Substitutions in a minibinder against a Massilia glaciei Hpt domain-containing protein

The target was the Hpt domain-containing protein from Massilia glaciei.

Target sequence: MVSLMSRGFSEPQENAMTPTDLPAACGDAPEGSPAAILDTEEGLDRVMGNRALYARMLRRFRAEYEGFSAALGVVLGAGETERAKRQAHTLKGAAGMIGACRVHQQAGALEDAIGGVAGAGLWQPELAKLDRELGLALRALDGALGDKSGPGAIG

Starting binder sequence: SLAEDIAARLRELGREMAAAILNNDPPAYERLQEEFLDLAQDFAEAARRDPDVSDEEERALYDEVLNALFPAWRERRRRRRRRRRR

The two are predicted to dock like this:
Amino acid sequence: MVSLMSRGFSEPQENAMTPTDLPAACGDAPEGSPAAILDTEEGLDRVMGNRALYARMLRRFRAEYEGFSAALGVVLGAGETERAKRQAHTLKGAAGMIGACRVHQQAGALEDAIGGVAGAGLWQPELAKLDRELGLALRALDGALGDKSGPGAIG
Amino acid sequence: SLAEDIAARLRELGREMAAAILNNDPPAYERLQEEFLDLAQDFAEAARRDPDVSDEEERALYDEVLNALFPAWRERRRRRRRRRRR
């Protein structure tokens, strides 16, 4: 249940080290690169090129975040908005760490929708978008691990 | 408490990982990060049992760790940029 990145950063991060969502996390984007479903070059750089350690991080991410959107929906439906906001913040950090750039961005958008600058703006659409992006990222993660898994892989 | 002891070690590991990055020491980084990942699991378990550890305190712990790491990652990325230009 616990991941290295289970705790991210406070939402209003106006201080030094503001890109505490991971600095330029996904986002010293190479020239011409849109937000990546999984940017393995950046993820490997976070672990100094250690492929085995990166693979371990990917497996931990999968174990921690498979089914996460449904679980978060339950927390939100129960009205536990502070808990949900912290969980979205944690996913944002973890996704950035492994190079799951679109999940990183969408978790931030969901965190904002929960946190109430647009609090009257509904979190439900942002959660639906997050579920889609997380599904894409988990499938890409399986490919990076060499599981021969496309979408709907067994195991 | 056990949770506080593990948190202190996690903070130390964050600083040591940053030093390993800055010293360009991948074996040290690998060992430290493996220990960090294992202790992070232990911390979560200990924190569940310890009413003195709040979600806010757990967040602050990992913020401290990441604040130690960010400058080191930024510097490493600058060094690696030169490699791409051959």

All structures were computer models, and the effects on binding were predicted from them, not measured.

Round 1 gave the binder alanine in place of both Pro26 and Arg74, and the predicted effect was positive. The starting binder could not be placed reliably on the target, but now Ala26, in its second helix, rested against target Met48. Ala74, in the third helix, made no consistent contact. Removing the rigid proline ring may have eased the fit, although neither substitution was tested alone. This variant became the parent sequence.

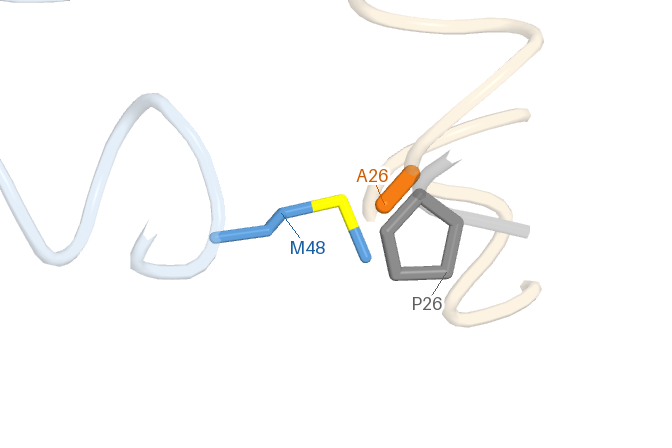
Alanine in place of binder Pro26 beside target Met48, with the old side chain gray, the new one orange and the target residue blue. Only one of the repeated predictions is pictured each time, with dashes for its possible hydrogen bonds; the text counts only contacts that most of the models share.

Round 2 put tyrosine in place of both Ile21 and Arg77, which was predicted to destabilize the complex greatly. Binder Ile21, in the first helix, had only grazed target Met48, whereas Arg77, in the third, had formed salt bridges with target Asp28 and Glu42. The variant had no reliable placement, perhaps because neutral tyrosine could not replace that charge pairing.

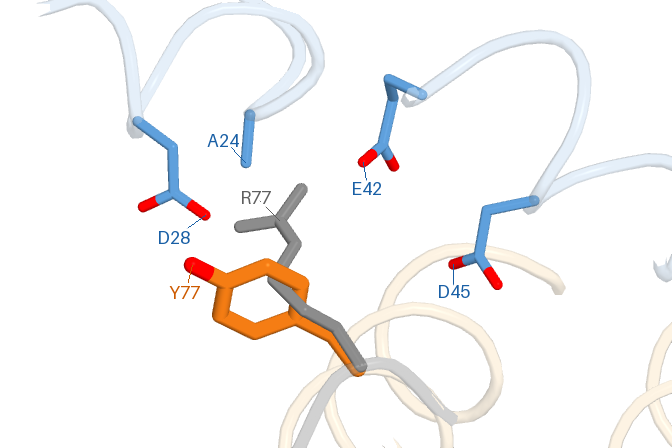
Tyrosine in place of binder Arg77, overlaid on the parent pose near target Asp28, Glu42 and Asp45.

In round 3, valine in place of Ala26 and histidine in place of Arg76 had a strongly negative predicted effect. Both binder residues had touched target Met48, and Arg76 had also held target Asp45 through a salt bridge and a hydrogen bond to its backbone. No dependable arrangement emerged. Histidine is shorter and mostly uncharged, and branched valine suits helices less well than alanine, so either could have been responsible.

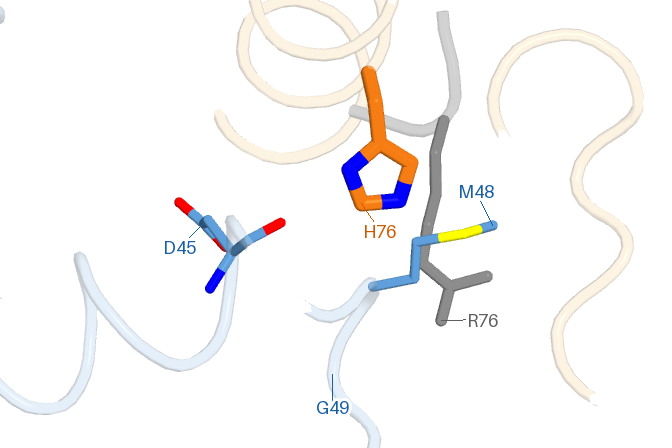
Histidine in place of binder Arg76, with target Asp45, Met48 and Gly49.

Round 4 combined methionine in place of Phe70 with phenylalanine in place of Trp73, and was predicted to destabilize the complex severely. On the binder's third helix, Phe70 had lain against target Pro23 and Ala25, while Trp73 had leaned on target Arg46 and hydrogen-bonded to its backbone. The variant's position was too uncertain to show which change mattered.

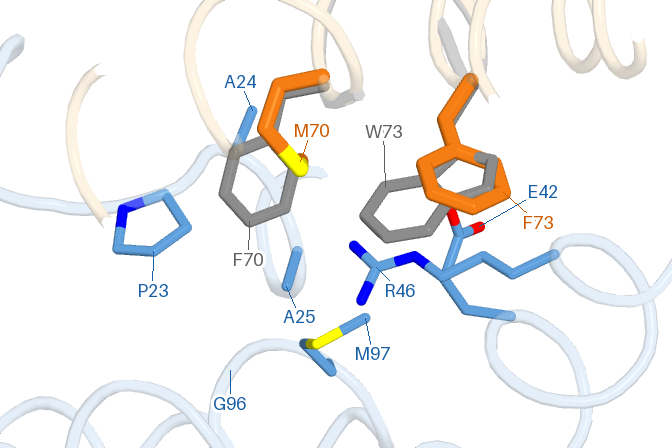
Methionine in place of binder Phe70 and phenylalanine in place of Trp73, overlaid on the parent pose near target Pro23, Ala25, Arg46 and Met97.

For round 5, with lysine in place of Arg76 and asparagine in place of Arg80, the predicted effect was strongly negative. Both binder arginines had formed salt bridges with target Asp45, and without them the model found no convincing fit. Lysine keeps the charge but lacks arginine's broad hydrogen-bonding group, and asparagine is short and neutral, so the pair probably served that aspartate poorly.

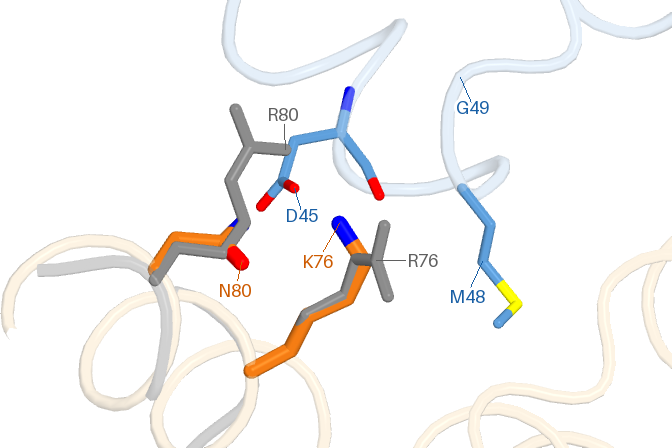
Lysine in place of binder Arg76 and asparagine in place of Arg80, overlaid on the parent pose near target Asp45 and Met48.

Round 6 put leucine in place of Glu34 in the second helix, and this was predicted to stabilize the complex greatly. The glutamate had formed a salt bridge with target Arg56, while leucine nestled against both that arginine and target Leu53. The binder shifted, and its Glu30 also lost a salt bridge to Arg56. Nonpolar contact with this patch, which includes the arginine's hydrocarbon stem, apparently outweighed the charge pairs. Leu34 was carried forward.

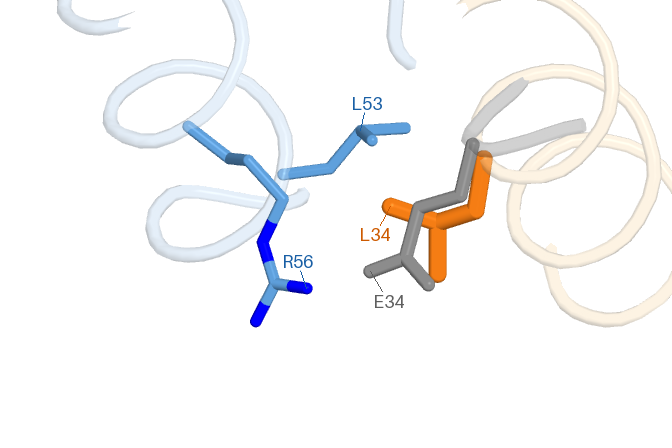
Leucine in place of binder Glu34, with target Leu53 and Arg56.

Serine in place of Tyr29 and tyrosine in place of Trp73 made up round 7, with a large negative predicted effect. Binder Tyr29, in the second helix, had covered target Val47, Met48 and Leu53, and Trp73 had reached target Arg46 and Met97. The variant could not be positioned with confidence. Serine was probably too small for that hydrophobic patch, though the smaller ring at position 73 may have contributed.

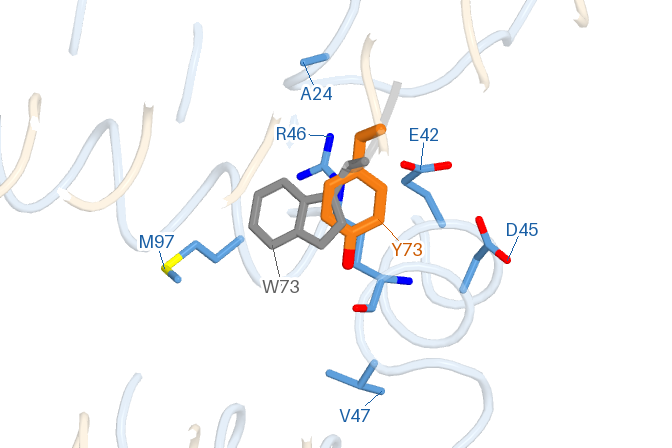
Tyrosine in place of binder Trp73, overlaid on the parent pose near target Asp45, Arg46 and Met97.

Round 8, with histidine in place of Asp55 and glutamine in place of Arg84, was predicted to destabilize the complex. Binder Asp55, early in the third helix, had made a salt bridge with target Arg86 and a hydrogen bond to the backbone of target Arg83. Histidine merely touched Arg86. As the binder moved, its Glu58 and Arg59 lost salt bridges to target Arg86 and Glu82, respectively. Binder Arg84 had scarcely met the target, making position 55 the likelier cause.

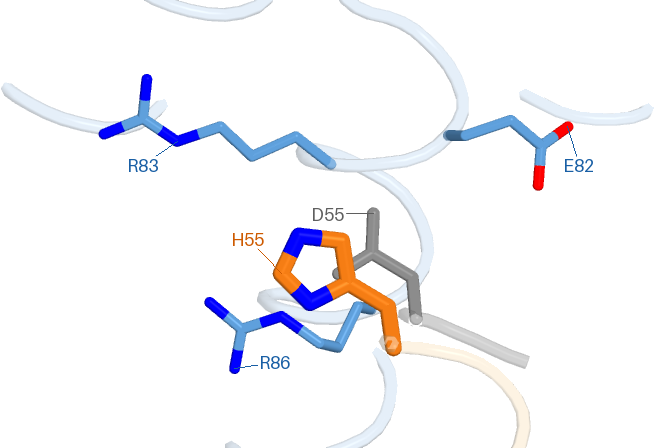
Histidine in place of binder Asp55, with target Glu82, Arg83 and Arg86.

Round 9 tested phenylalanine in place of Trp73 alone, and the predicted effect was strongly negative. The new ring still met target Arg46 and Met97 but made no hydrogen bond to the Arg46 backbone. In the shifted complex, binder Tyr29 gained a bond to that backbone and binder Phe70 lost contact with target Ala24. These modest changes did not clearly explain so large a penalty.

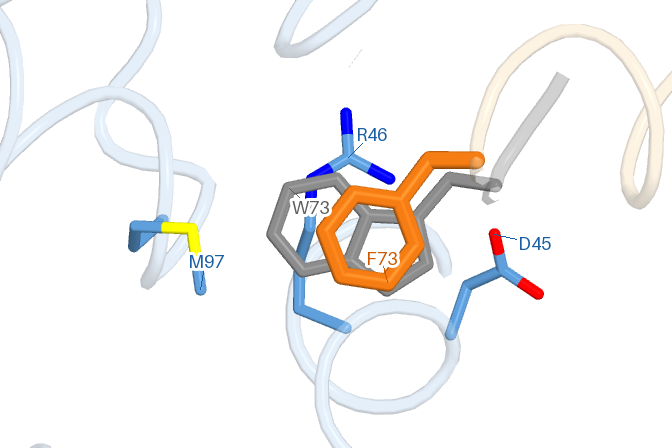
Phenylalanine in place of binder Trp73, with target Asp45, Arg46 and Met97.

In round 10, tryptophan in place of Asp25 and asparagine in place of Arg76 were predicted to destabilize the complex sharply. Asp25, in a binder loop, had only brushed target Met48, while Arg76 had engaged both target Asp45 and Met48. No trustworthy pose resulted. Every variant lacking Arg76 had fared this way, suggesting that it mattered, although it was never changed alone.

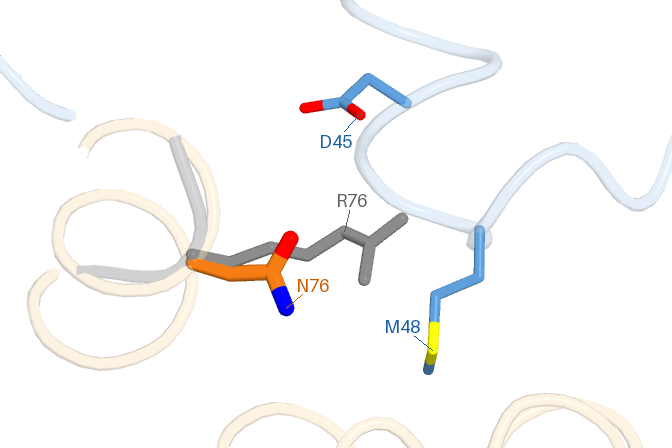
Asparagine in place of binder Arg76, overlaid on the parent pose near target Asp45 and Met48.

Round 11 introduced isoleucine in place of Arg59 and glutamine in place of Tyr62, both in the third helix, with a positive predicted effect. Binder Arg59 had paired with target Glu82 but sat near the like charge of target Lys85. Isoleucine shed both interactions while staying against target Arg86 and His89. Where Tyr62 had hardly reached target Thr90, glutamine hydrogen-bonded to it and also met His89. The binder shifted, and its Tyr29 gained a hydrogen bond to the target Arg46 backbone. Reduced repulsion, better polar contact or both could explain the gain, and both substitutions entered the parent sequence.

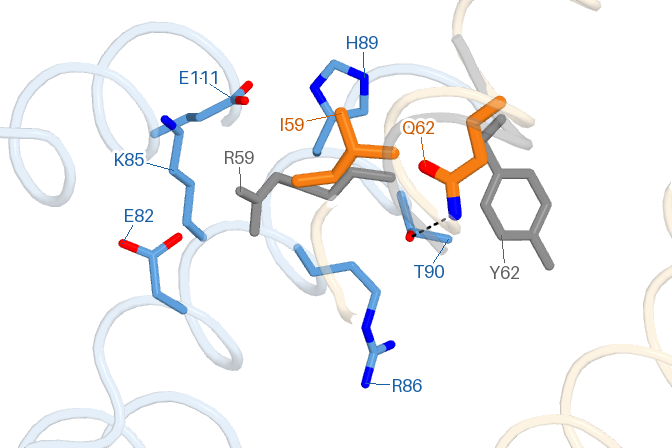
Isoleucine in place of binder Arg59 and glutamine in place of Tyr62, with target Glu82, Lys85, Arg86, His89 and Thr90.

Round 12 put phenylalanine in place of Leu37 in the second helix, and the predicted effect was about neutral. Leucine had contacted target Arg60, and the larger ring also reached target Arg56 and Met57. However, binder Gln33 and Leu34 drew away from target Met57 and Leu53, respectively, and binder Tyr29 lost its hydrogen bond. Gains and losses seemed to cancel, and Leu37 stayed.

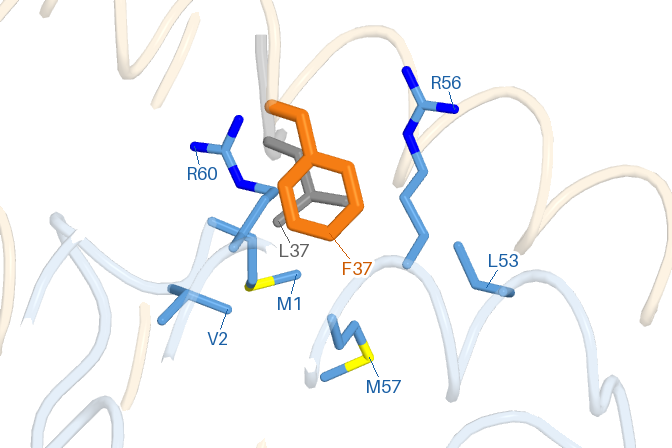
Phenylalanine in place of binder Leu37, with target Leu53, Arg56, Met57 and Arg60.

Tyrosine in place of Asn24 and aspartate in place of Asn67, in round 13, were predicted to destabilize the complex greatly. The binder's loop residue Asn24 had only skimmed target Met48, as had its third-helix Asn67 with target Leu22. Such light contacts did not explain why the variant lacked a reliable placement.

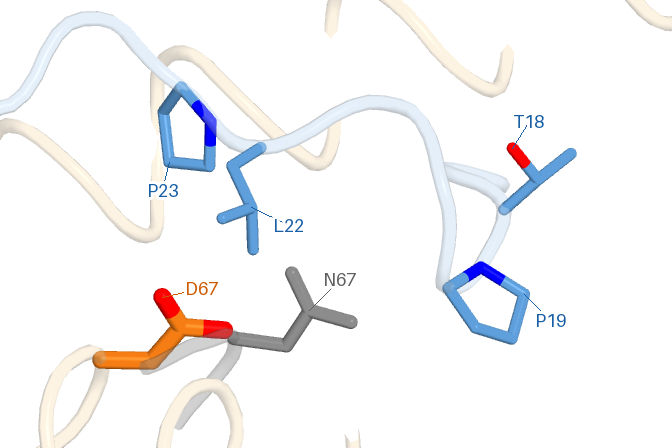
Aspartate in place of binder Asn67, overlaid on the parent pose near target Pro19, Leu22 and Pro23.

Round 14 paired methionine in place of Leu34 with glutamate in place of Arg48, leaving predicted stability essentially unchanged. Binder Met34 kept contact with target Arg56 but not Leu53, and binder position 48 had no lasting contact either way. Another nonpolar side chain thus appeared acceptable at position 34, but the parent sequence was retained.

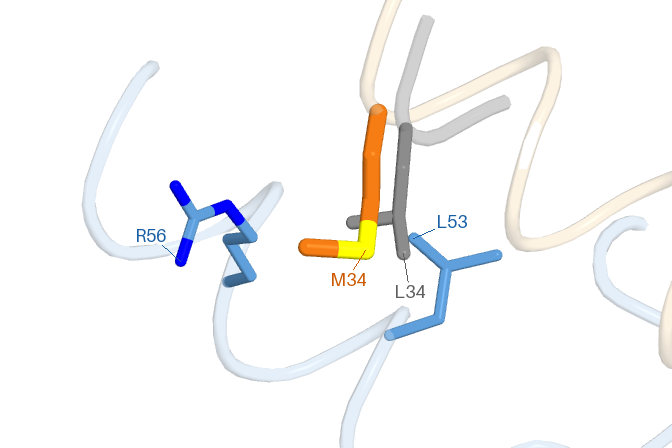
Methionine in place of binder Leu34, with target Leu53 and Arg56.

In round 15, aspartate in place of Glu30 and lysine in place of Asp38 had a strongly negative predicted effect. On the binder's second helix, Glu30 had hydrogen-bonded to target Asn50, and Asp38 had formed a salt bridge with target Arg60. Their replacements lay elsewhere, near target His89 and Gln13, respectively, and binder Ala26, Tyr29 and Gln33 lost contacts. A positive charge facing Arg60 plausibly displaced the helix, though shortening residue 30 could also have hurt.

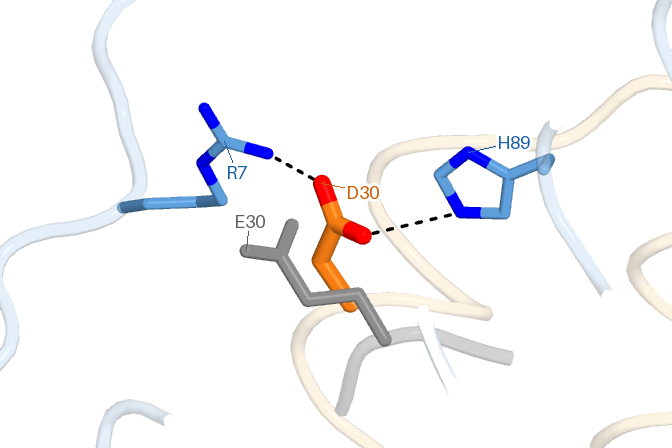
Aspartate in place of binder Glu30, with the parent binder overlaid on the new pose near target Arg7 and His89.

Round 16 put phenylalanine in place of Trp73 again, now with Ile59 and Gln62 present, and the predicted effect was roughly neutral. As before, the ring kept target Arg46 and Met97 and lost the backbone hydrogen bond. This time binder Phe70 reached Met97 and binder Arg77 paired with target Asp45, perhaps offsetting that loss and others at binder Gln62 and Arg76. The contrast with round 9 suggested that tryptophan's value depended on the surrounding sequence and pose. Trp73 was kept.

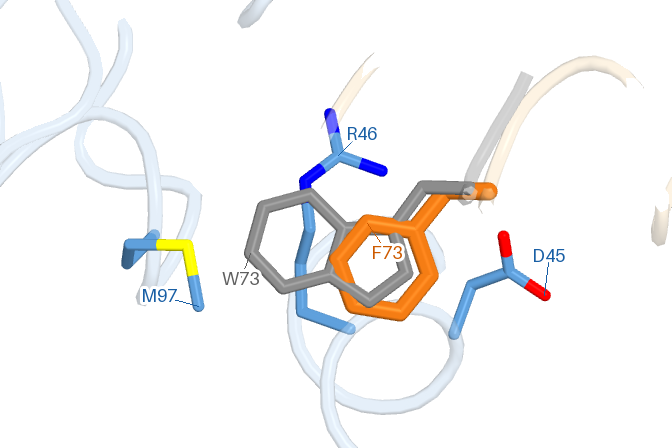
Phenylalanine in place of binder Trp73, with the parent binder overlaid on the new pose near target Asp45, Arg46 and Met97.

Round 17, with isoleucine in place of Gln33 and tyrosine in place of Gln62, was predicted to destabilize the complex severely. Binder Ile33 preserved the contacts with target Leu53 and Met57, but Tyr62 lost those with target His89 and Thr90, including the hydrogen bond. Binder Ala26 also slipped off target Met48. This supported a role for Gln62 without isolating it.

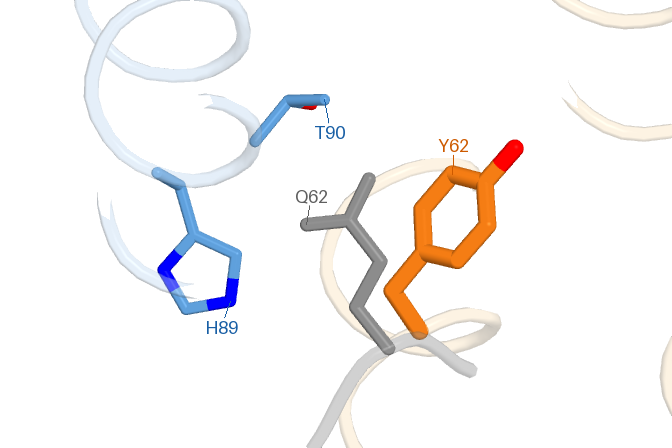
Tyrosine in place of binder Gln62, with target His89 and Thr90.

In round 18, aspartate in place of Gln41 and glutamine in place of Glu58 had no appreciable predicted effect. Binder Gln41 had only grazed target Arg60, whereas aspartate formed salt bridges with it and target Arg7. Meanwhile binder position 58 lost its salt bridge to target Arg86, and binder Leu66 left target Met97. The trade appeared even, and neither substitution was adopted.

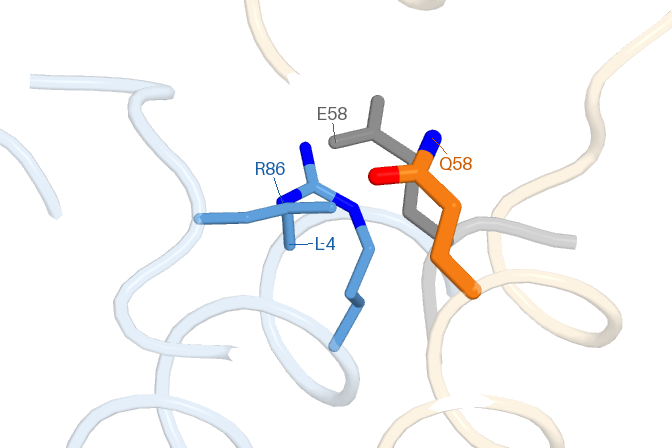
Glutamine in place of binder Glu58, with target Leu4 and Arg86.

The best design was the parent sequence from round 11, carrying Ala26, Leu34, Ile59, Gln62 and Ala74. Together these substitutions were predicted to stabilize the complex greatly relative to the start, and the interface was modelled with confidence.

Final binder sequence: SLAEDIAARLRELGREMAAAILNNDAPAYERLQLEFLDLAQDFAEAARRDPDVSDEEEIALQDEVLNALFPAWAERRRRRRRRRRR

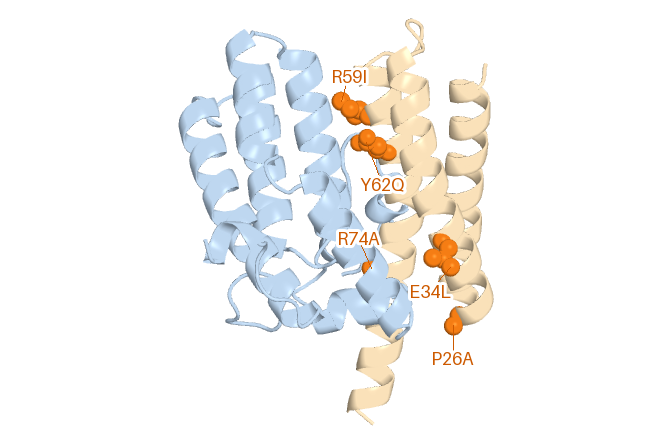
The whole final complex, with the target pale blue, the binder pale orange and side chains that differ from the start as orange spheres.

Overall, the predictions favored a binder that engaged this target through its second and third helices. On the second, they favored small Ala26 and aromatic Tyr29 around target Met48, and a nonpolar residue at position 34 beside target Leu53 and Arg56, the clearest single gain. Binder Glu30 and Asp38 supplied polar partners for target Asn50 and Arg60.

On the third helix, they favored acidic Asp55 facing target Arg86, Ile59 and hydrogen-bonding Gln62 around target His89 and Thr90, and aromatic rings at positions 70 and 73, with tryptophan the safer choice against target Arg46 and Met97. Arginines at binder positions 76, 77 and 80 matched the target's acidic Asp28, Glu42 and Asp45.

The predictions disfavored variants that replaced those arginines, shrank Tyr29, set lysine opposite target Arg60 or restored tyrosine at binder position 62. Most of these preferences were inferred from paired substitutions, and added contacts brought no predicted benefit in rounds 12 and 18, where others were lost in exchange.